# Antibody Fv variants against a bacterial DUF3892 protein

A lysine on a loop of the target, a bacterial DUF3892 domain-containing protein, sits where both chains of this antibody Fv can reach it. Every structure and binding outcome described here is computed, and none is measured in an experiment.

Target sequence: MAIRITCINKDNGFHENPNLAITHLGWIGEDGNTGKSTRLEIYNWIKNKKGEAYVADIYGNRAKVITAETYNGTQYLKTEADHSTKNNLLSLPECN

Starting design: VH: EVTLKESGPALVKPTQTLTLTCTFSGFSIGTNDVDAGWIRQPPGKALEWLANIYMWGLKEYNPSLKNRLTISKDTSKNQVVLTMTNMDPVDTATYYCARLIDFVIAVWGQGTMVTVSS VL: DIQMTQSPSSLSASVGDRVTITCLASEDIKNRLAWYQQKPGKAPKLLIYAASTLQSGVPSRFSGSGSGTDYTLTISSLQPEDFATYYCQQYRSYTDTFGGGTKVEIK

In silico complex, binder last:
Amino acid sequence: MAIRITCINKDNGFHENPNLAITHLGWIGEDGNTGKSTRLEIYNWIKNKKGEAYVADIYGNRAKVITAETYNGTQYLKTEADHSTKNNLLSLPECN
Amino acid sequence: EVTLKESGPALVKPTQTLTLTCTFSGFSIGTNDVDAGWIRQPPGKALEWLANIYMWGLKEYNPSLKNRLTISKDTSKNQVVLTMTNMDPVDTATYYCARLIDFVIAVWGQGTMVTVSS
Amino acid sequence: DIQMTQSPSSLSASVGDRVTITCLASEDIKNRLAWYQQKPGKAPKLLIYAASTLQSGVPSRFSGSGSGTDYTLTISSLQPEDFATYYCQQYRSYTDTFGGGTKVEIK
């Protein structure tokens, strides 16, 4: 069961790790159902339910979205192994 | 304090579509976040998970049944709805709705028996 | 899919006996395991979640233990009202799966 992340919302906060600015992520499921969810909701689903999420470009190239924690234990999301900047979460458009 | 009640037909003919509703009482699903699911149990047999719907809108289906199942929320009626297409006598079971908390089934409905026969 | 193998399928015991029921998962489920009690004609009831955390209102004679792939429900002193079928369930993966159930009969 997989979702594609299509957009993000960011705060205006000061973050050494720019992924921490992400507050919400928009997604589309395999059934075409869409939604927008908090970073923590998606984090917990990936981490605790083995949820699968990815970003994709218009050519179908994918990067898997994974969970991570800062040294201080702040939970966030990032793409696995940067193979292409086009698949980076931070490259996604702002959600409406 | 939160209770769930399933409703729908007791008898369905083969090939028909089953629609079940789960009505929440003591809790508004429109103003509160709720994760919900459906489970069935054929007479004398083990429990089988069917579908979940999370508060953030994600839907998950049993892979063996996913082409036949649709789960949704109807917040105006305080209901979670399951639709199952192309019913067959092997689908005869008691159907339970459930409230999930932290991915665990914390509250079960009373169950509704659905018989599929000619 | 994570397979759950529950044993035994049934057992008979006397009031006061210690009863153990086991569930084996096909892979590490990280303590994401629940136990349910189902009495005849009724909906299941949550007993234990997170492998070992007792649900509110459940008698202390029920306990859960285990980790990784091996999990156990224990009833320390069986009571007449404990006649029921017990199910384990993993919630580690999106495909929730239940054990086959254990019917406990009281002599």

Binder residues are marked HC (heavy chain) or LC (light chain), and unmarked residues belong to the target. Numbering is sequential along each chain. Each variant is made from and compared with the working design, the best so far.

1. Does HC W56→E disrupt association with the target? Prediction: Yes, association is weakened. In CDR-H2, the tryptophan lies against target W27, S37, E41, I42 and W45, and with glutamate no reliable bound arrangement emerges. A smaller, charged side chain probably suits this largely hydrophobic patch poorly, especially beside the acidic E41.

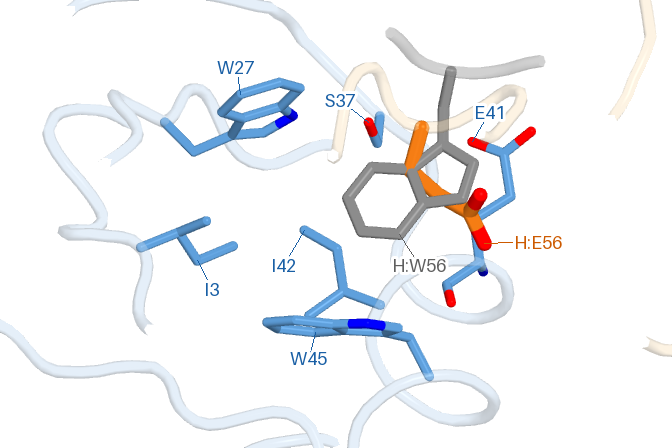
HC W56→E overlaid on the earlier pose near target W27, E41, I42 and W45, with the old side chain gray, the new one orange and target residues blue. The close-ups each come from a single predicted structure, whose polar contacts are dashed; a bond that most other predictions lack is treated as absent in the text.

2. Is it correct to say that LC S93→E outperforms the working design in binding? Prediction: No, it underperforms. This CDR-L3 serine hydrogen-bonds to K49 through its backbone, and the variant cannot be placed with confidence. Glutamate has the same backbone, so that contact alone does not explain the decline.

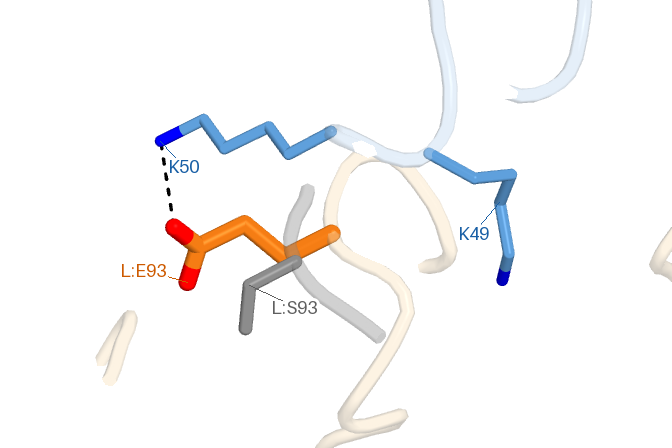
LC S93→E beside target K49 and K50.

3. If you tried LC R32→K, what would you anticipate for binding? Prediction: A decline. The CDR-L1 arginine rests on N48 and hydrogen-bonds to both its side chain and its backbone, while the lysine variant has no dependable pose. In this setting, a single amino group may be unable to replace both bonds.

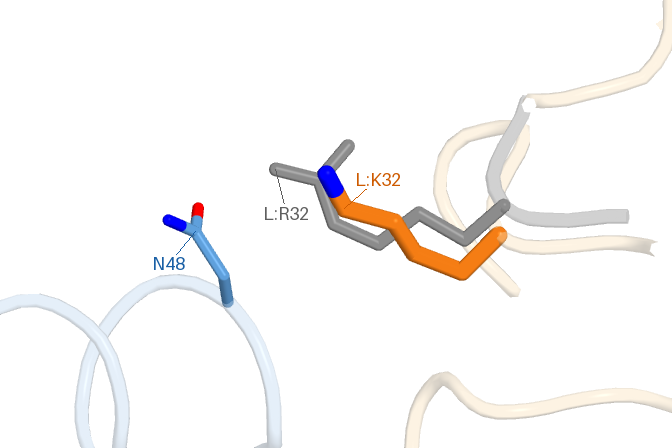
LC R32→K beside target N48.

4. Is LC R32→D a stronger or weaker binder than the working design? Prediction: Weaker. The modelled complex is again uncertain. Aspartate is plausibly too short to reach N48, and its side chain cannot donate hydrogen bonds as arginine does. The starting design stays in place.

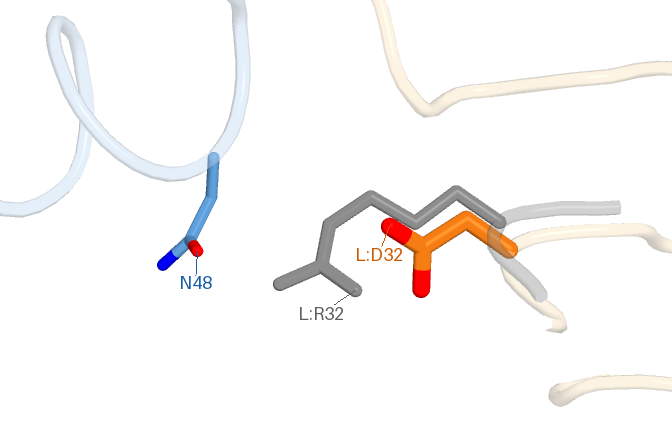
LC R32→D beside target N48.

5. In your view, does LC Y94→Q make the binder stick better? Prediction: Yes, binding improves greatly. The CDR-L3 tyrosine touches M1, hydrogen-bonds to its backbone and pairs backbone to backbone with K49. Glutamine keeps all of this, adds a hydrogen bond to the K50 backbone and settles against W45 and G51. HC F103 also gains contact with N44. A slim, flexible amide seems to fit this loop better than a rigid ring. The substitution is carried forward.

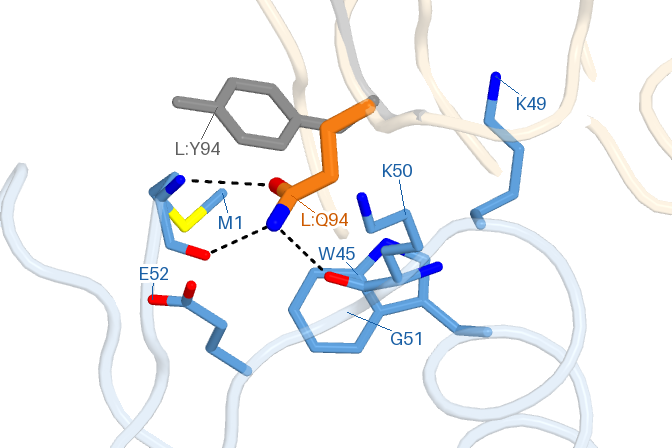
LC Y94→Q among target M1, W45, K49, K50 and G51.

6. Does HC K59→Y/E60→M disrupt association? Prediction: Yes, association suffers. In CDR-H2, the lysine only grazes M1 and N33, whereas tyrosine contacts and hydrogen-bonds to D31 and N33. Methionine trades the glutamate's hydrogen bond to W45 for contact with M1. Nearby, HC M55 gains S37, E41 and I42, while HC W56 loses W27, S37 and E41. The losses appear to outweigh the gains, though neither substitution can be blamed alone.

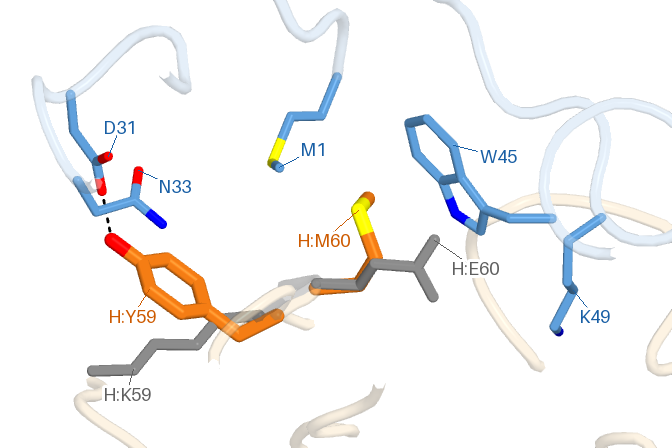
HC K59→Y/E60→M with target M1, D31, N33 and W45.

7. Is it correct that HC W56→Y/LC Q94→M outperforms the working design? Prediction: No, it binds far less well, and no trustworthy pose is found. Tyrosine offers less ring surface to the W27 and W45 patch, and methionine lacks the amide that bonds to the M1 and K50 backbones. Either change, or both, could be responsible.

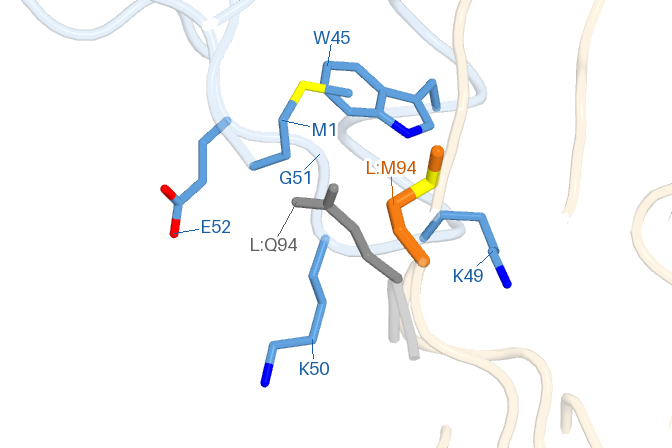
LC Q94→M overlaid on the earlier pose near target M1, W45, K49 and K50.

8. What would you anticipate from LC R32→K/R92→Y? Prediction: Essentially no change in binding. Lysine loses the hydrogen bond to N48 and only brushes it. In CDR-L3, tyrosine keeps the arginine's contact with K50 but drops its bond to the K47 backbone. A new hydrogen bond from the LC Y91 backbone to K49 may offset these losses. The pair is not adopted.

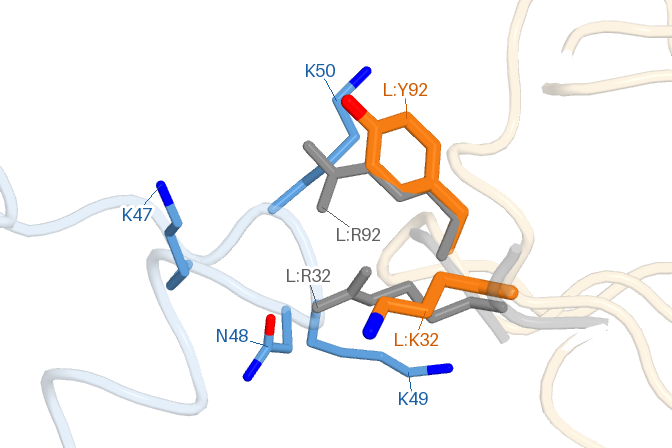
LC R32→K/R92→Y along target K47, N48, K49 and K50.

9. Is HC F103→Y/LC D96→F stronger or weaker than the working design? Prediction: Much weaker. The CDR-H3 phenylalanine lies against N44, N48 and K49, and the CDR-L3 aspartate forms a salt bridge with K49. The variant's placement is unresolved. Leaving that lysine without its charge partner is a plausible cause, but this pair does not separate the two substitutions.

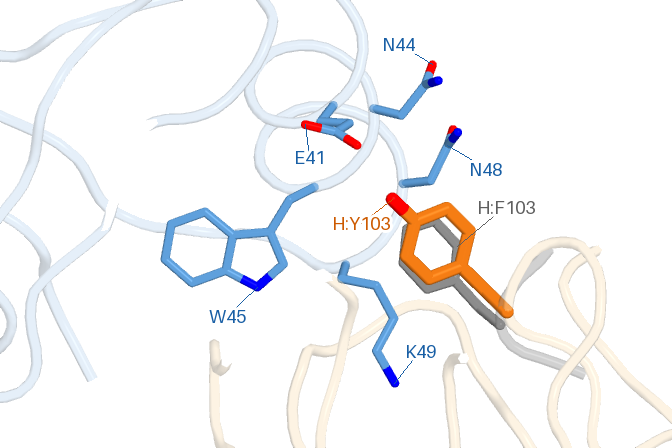
HC F103→Y overlaid on the earlier pose near target N44, N48 and K49.

10. Would you say HC W56→F/LC R92→Y makes the binder stick better? Prediction: No, it makes binding far worse. Phenylalanine still meets S37, E41 and W45 but no longer reaches W27 or I42. Tyrosine stays on K50 without the bond to K47. Since variant 8 tolerates that tyrosine, suspicion falls on the smaller ring at HC 56, although it is not tested alone.

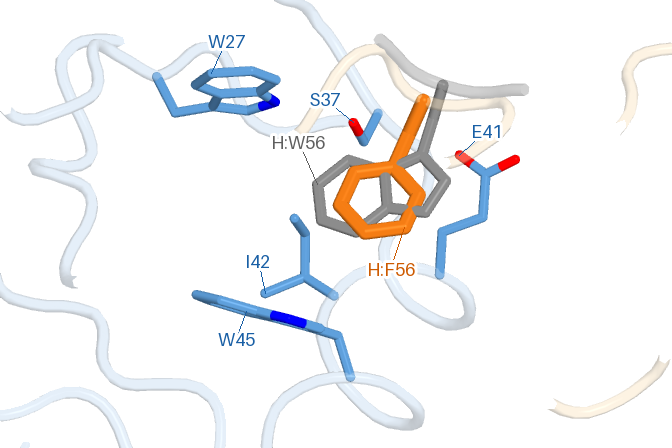
HC W56→F with target W27, S37, E41, I42 and W45.

11. Does LC D96→Q disrupt association? Prediction: Yes, severely. Neutral glutamine cannot form the aspartate's salt bridge with K49, and no convincing complex results. As the only substitution here, it suggests that K49 needs a negative partner at this spot and that polarity alone is insufficient.

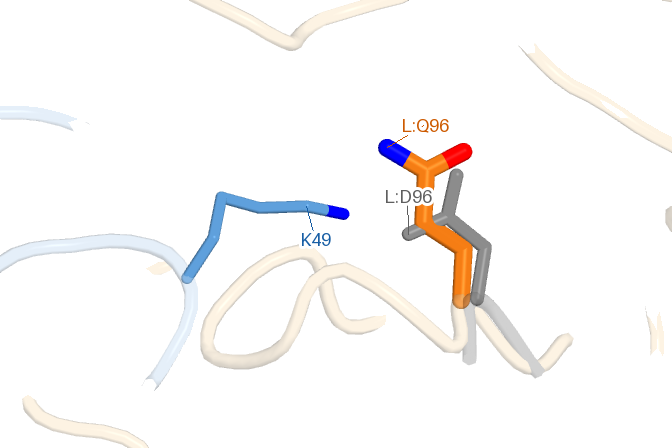
LC D96→Q overlaid on the earlier pose beside target K49.

12. Is it fair to say that HC F103→N/LC R32→T outperforms the working design? Prediction: No, it underperforms by a wide margin, with no settled pose. The phenylalanine covers N44, N48 and K49, and the arginine hydrogen-bonds to N48. Both replacements are smaller and may together leave the end of the target helix uncovered.

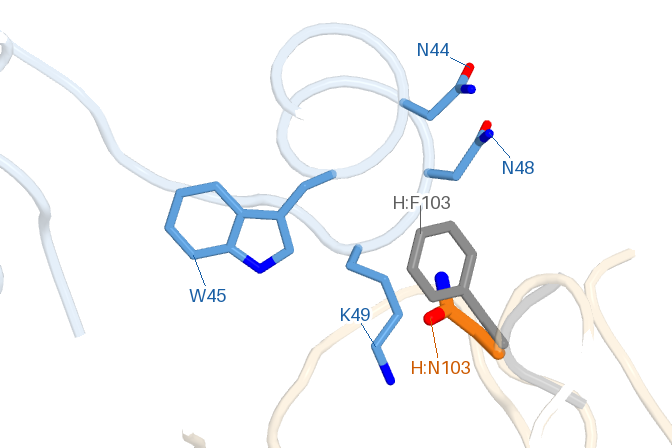
HC F103→N overlaid on the earlier pose near target N44, N48 and K49.

13. If you tried LC R32→K/R92→W, what would you expect? Prediction: An improvement in binding. Lysine rests against N48 in place of the arginine's hydrogen bond. Tryptophan gives up the bond to K47 but spans N48 and K50, and its backbone bonds to that of K50. The LC Y91 backbone gains a bond to K49 as the LC Q94 backbone loses one. Variant 8 differs only in having tyrosine at LC 92, so tryptophan provides the edge over it, probably through its broader ring. Both substitutions join the working design.

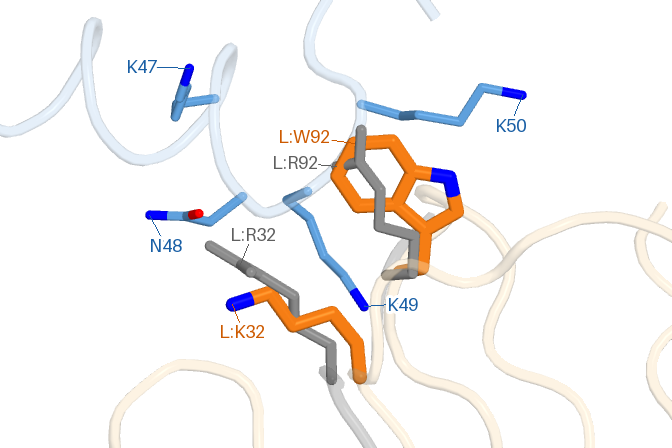
LC R32→K/R92→W along target K47, N48, K49 and K50.

14. Is HC Y54→W/LC Y91→L a stronger or weaker binder than the working design? Prediction: Weaker. In CDR-H2, tryptophan presses on K49, which the tyrosine hardly reaches, while leucine in CDR-L3 keeps the backbone bond to K49. HC W56 gains contact with I3, and LC K32 a hydrogen bond to N48. However, HC E60 loses its bond to W45, and HC F103 parts from N44. Reshaping the space around K49 may unsettle these neighbours, and the pair is set aside.

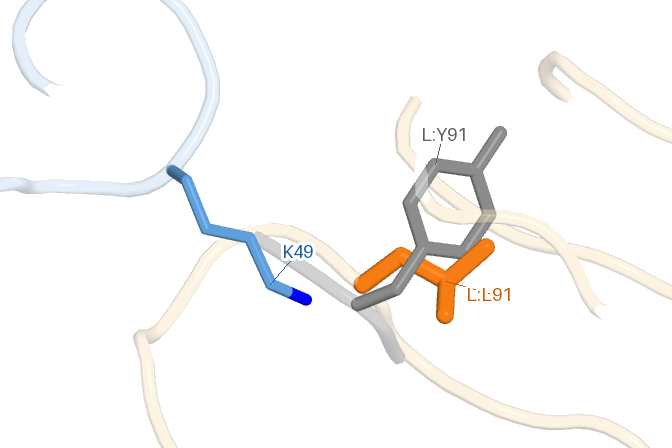
LC Y91→L beside target K49.

15. In your view, does HC M55→Y/F103→Y make the binder stick better? Prediction: Yes, it improves binding. The CDR-H2 methionine scarcely meets E41, whereas tyrosine lies against it and hydrogen-bonds to it. At HC 103, the ring stays on N48 and K49 and now hydrogen-bonds to N44. LC K32 also gains a bond to N48. Hydroxyl-bearing rings seem to suit this polar helix face, though the credit cannot be divided. The result also points to LC D96→F as the likelier problem in variant 9. Both substitutions are kept.

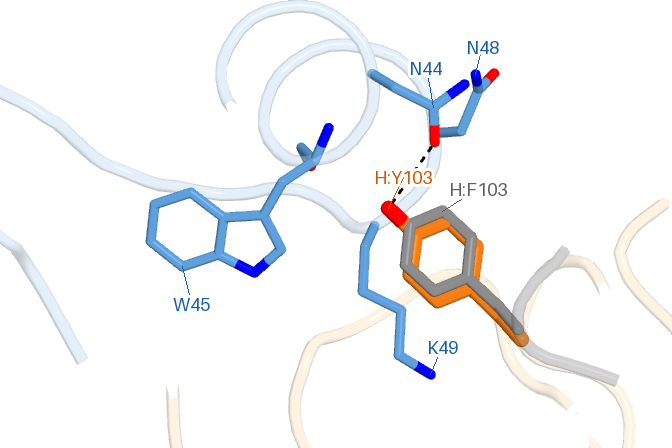
HC F103→Y with target N44, W45, N48 and K49.

The best design overall is variant 15, which carries HC M55→Y/F103→Y and LC R32→K/R92→W/Y94→Q. It is predicted to bind far better than the start, with a confidently modelled interface.

Final design: VH: EVTLKESGPALVKPTQTLTLTCTFSGFSIGTNDVDAGWIRQPPGKALEWLANIYYWGLKEYNPSLKNRLTISKDTSKNQVVLTMTNMDPVDTATYYCARLIDYVIAVWGQGTMVTVSS VL: DIQMTQSPSSLSASVGDRVTITCLASEDIKNKLAWYQQKPGKAPKLLIYAASTLQSGVPSRFSGSGSGTDYTLTISSLQPEDFATYYCQQYWSQTDTFGGGTKVEIK

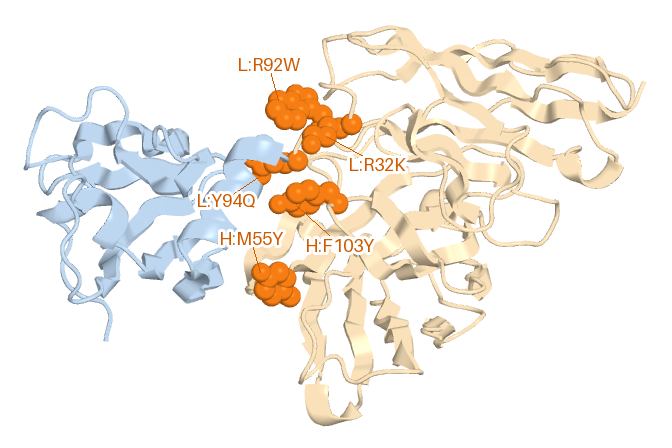
The final complex, with the target pale blue, the binder pale orange and side chains that differ from the start as orange spheres.

What does this target want from a binder? Around its K49 loop, the predictions favor aspartate at LC 96 for the salt bridge, glutamine at LC 94 to bond with the target backbone, and CDR-L3 backbone groups directed at K49. Tryptophan at LC 92 covers N48 and K50, alongside lysine at LC 32, while LC E27 pairs with K50. On the W27 and W45 patch, they favor tryptophan at HC 56, supported by HC L58 and the hydrogen bond from HC E60. Tyrosines at HC 55 and HC 103, taken together, suit E41 and N44.

The predictions argue against removing the charge at LC 96 and against acidic residues at HC 56, LC 32 or LC 93. Every variant with a smaller side chain at HC 56 fares worse, as do those modelled without the HC E60 bond to W45. Lysine at LC 32 is unfavorable alone in the starting design, so it is best taken with tryptophan at LC 92.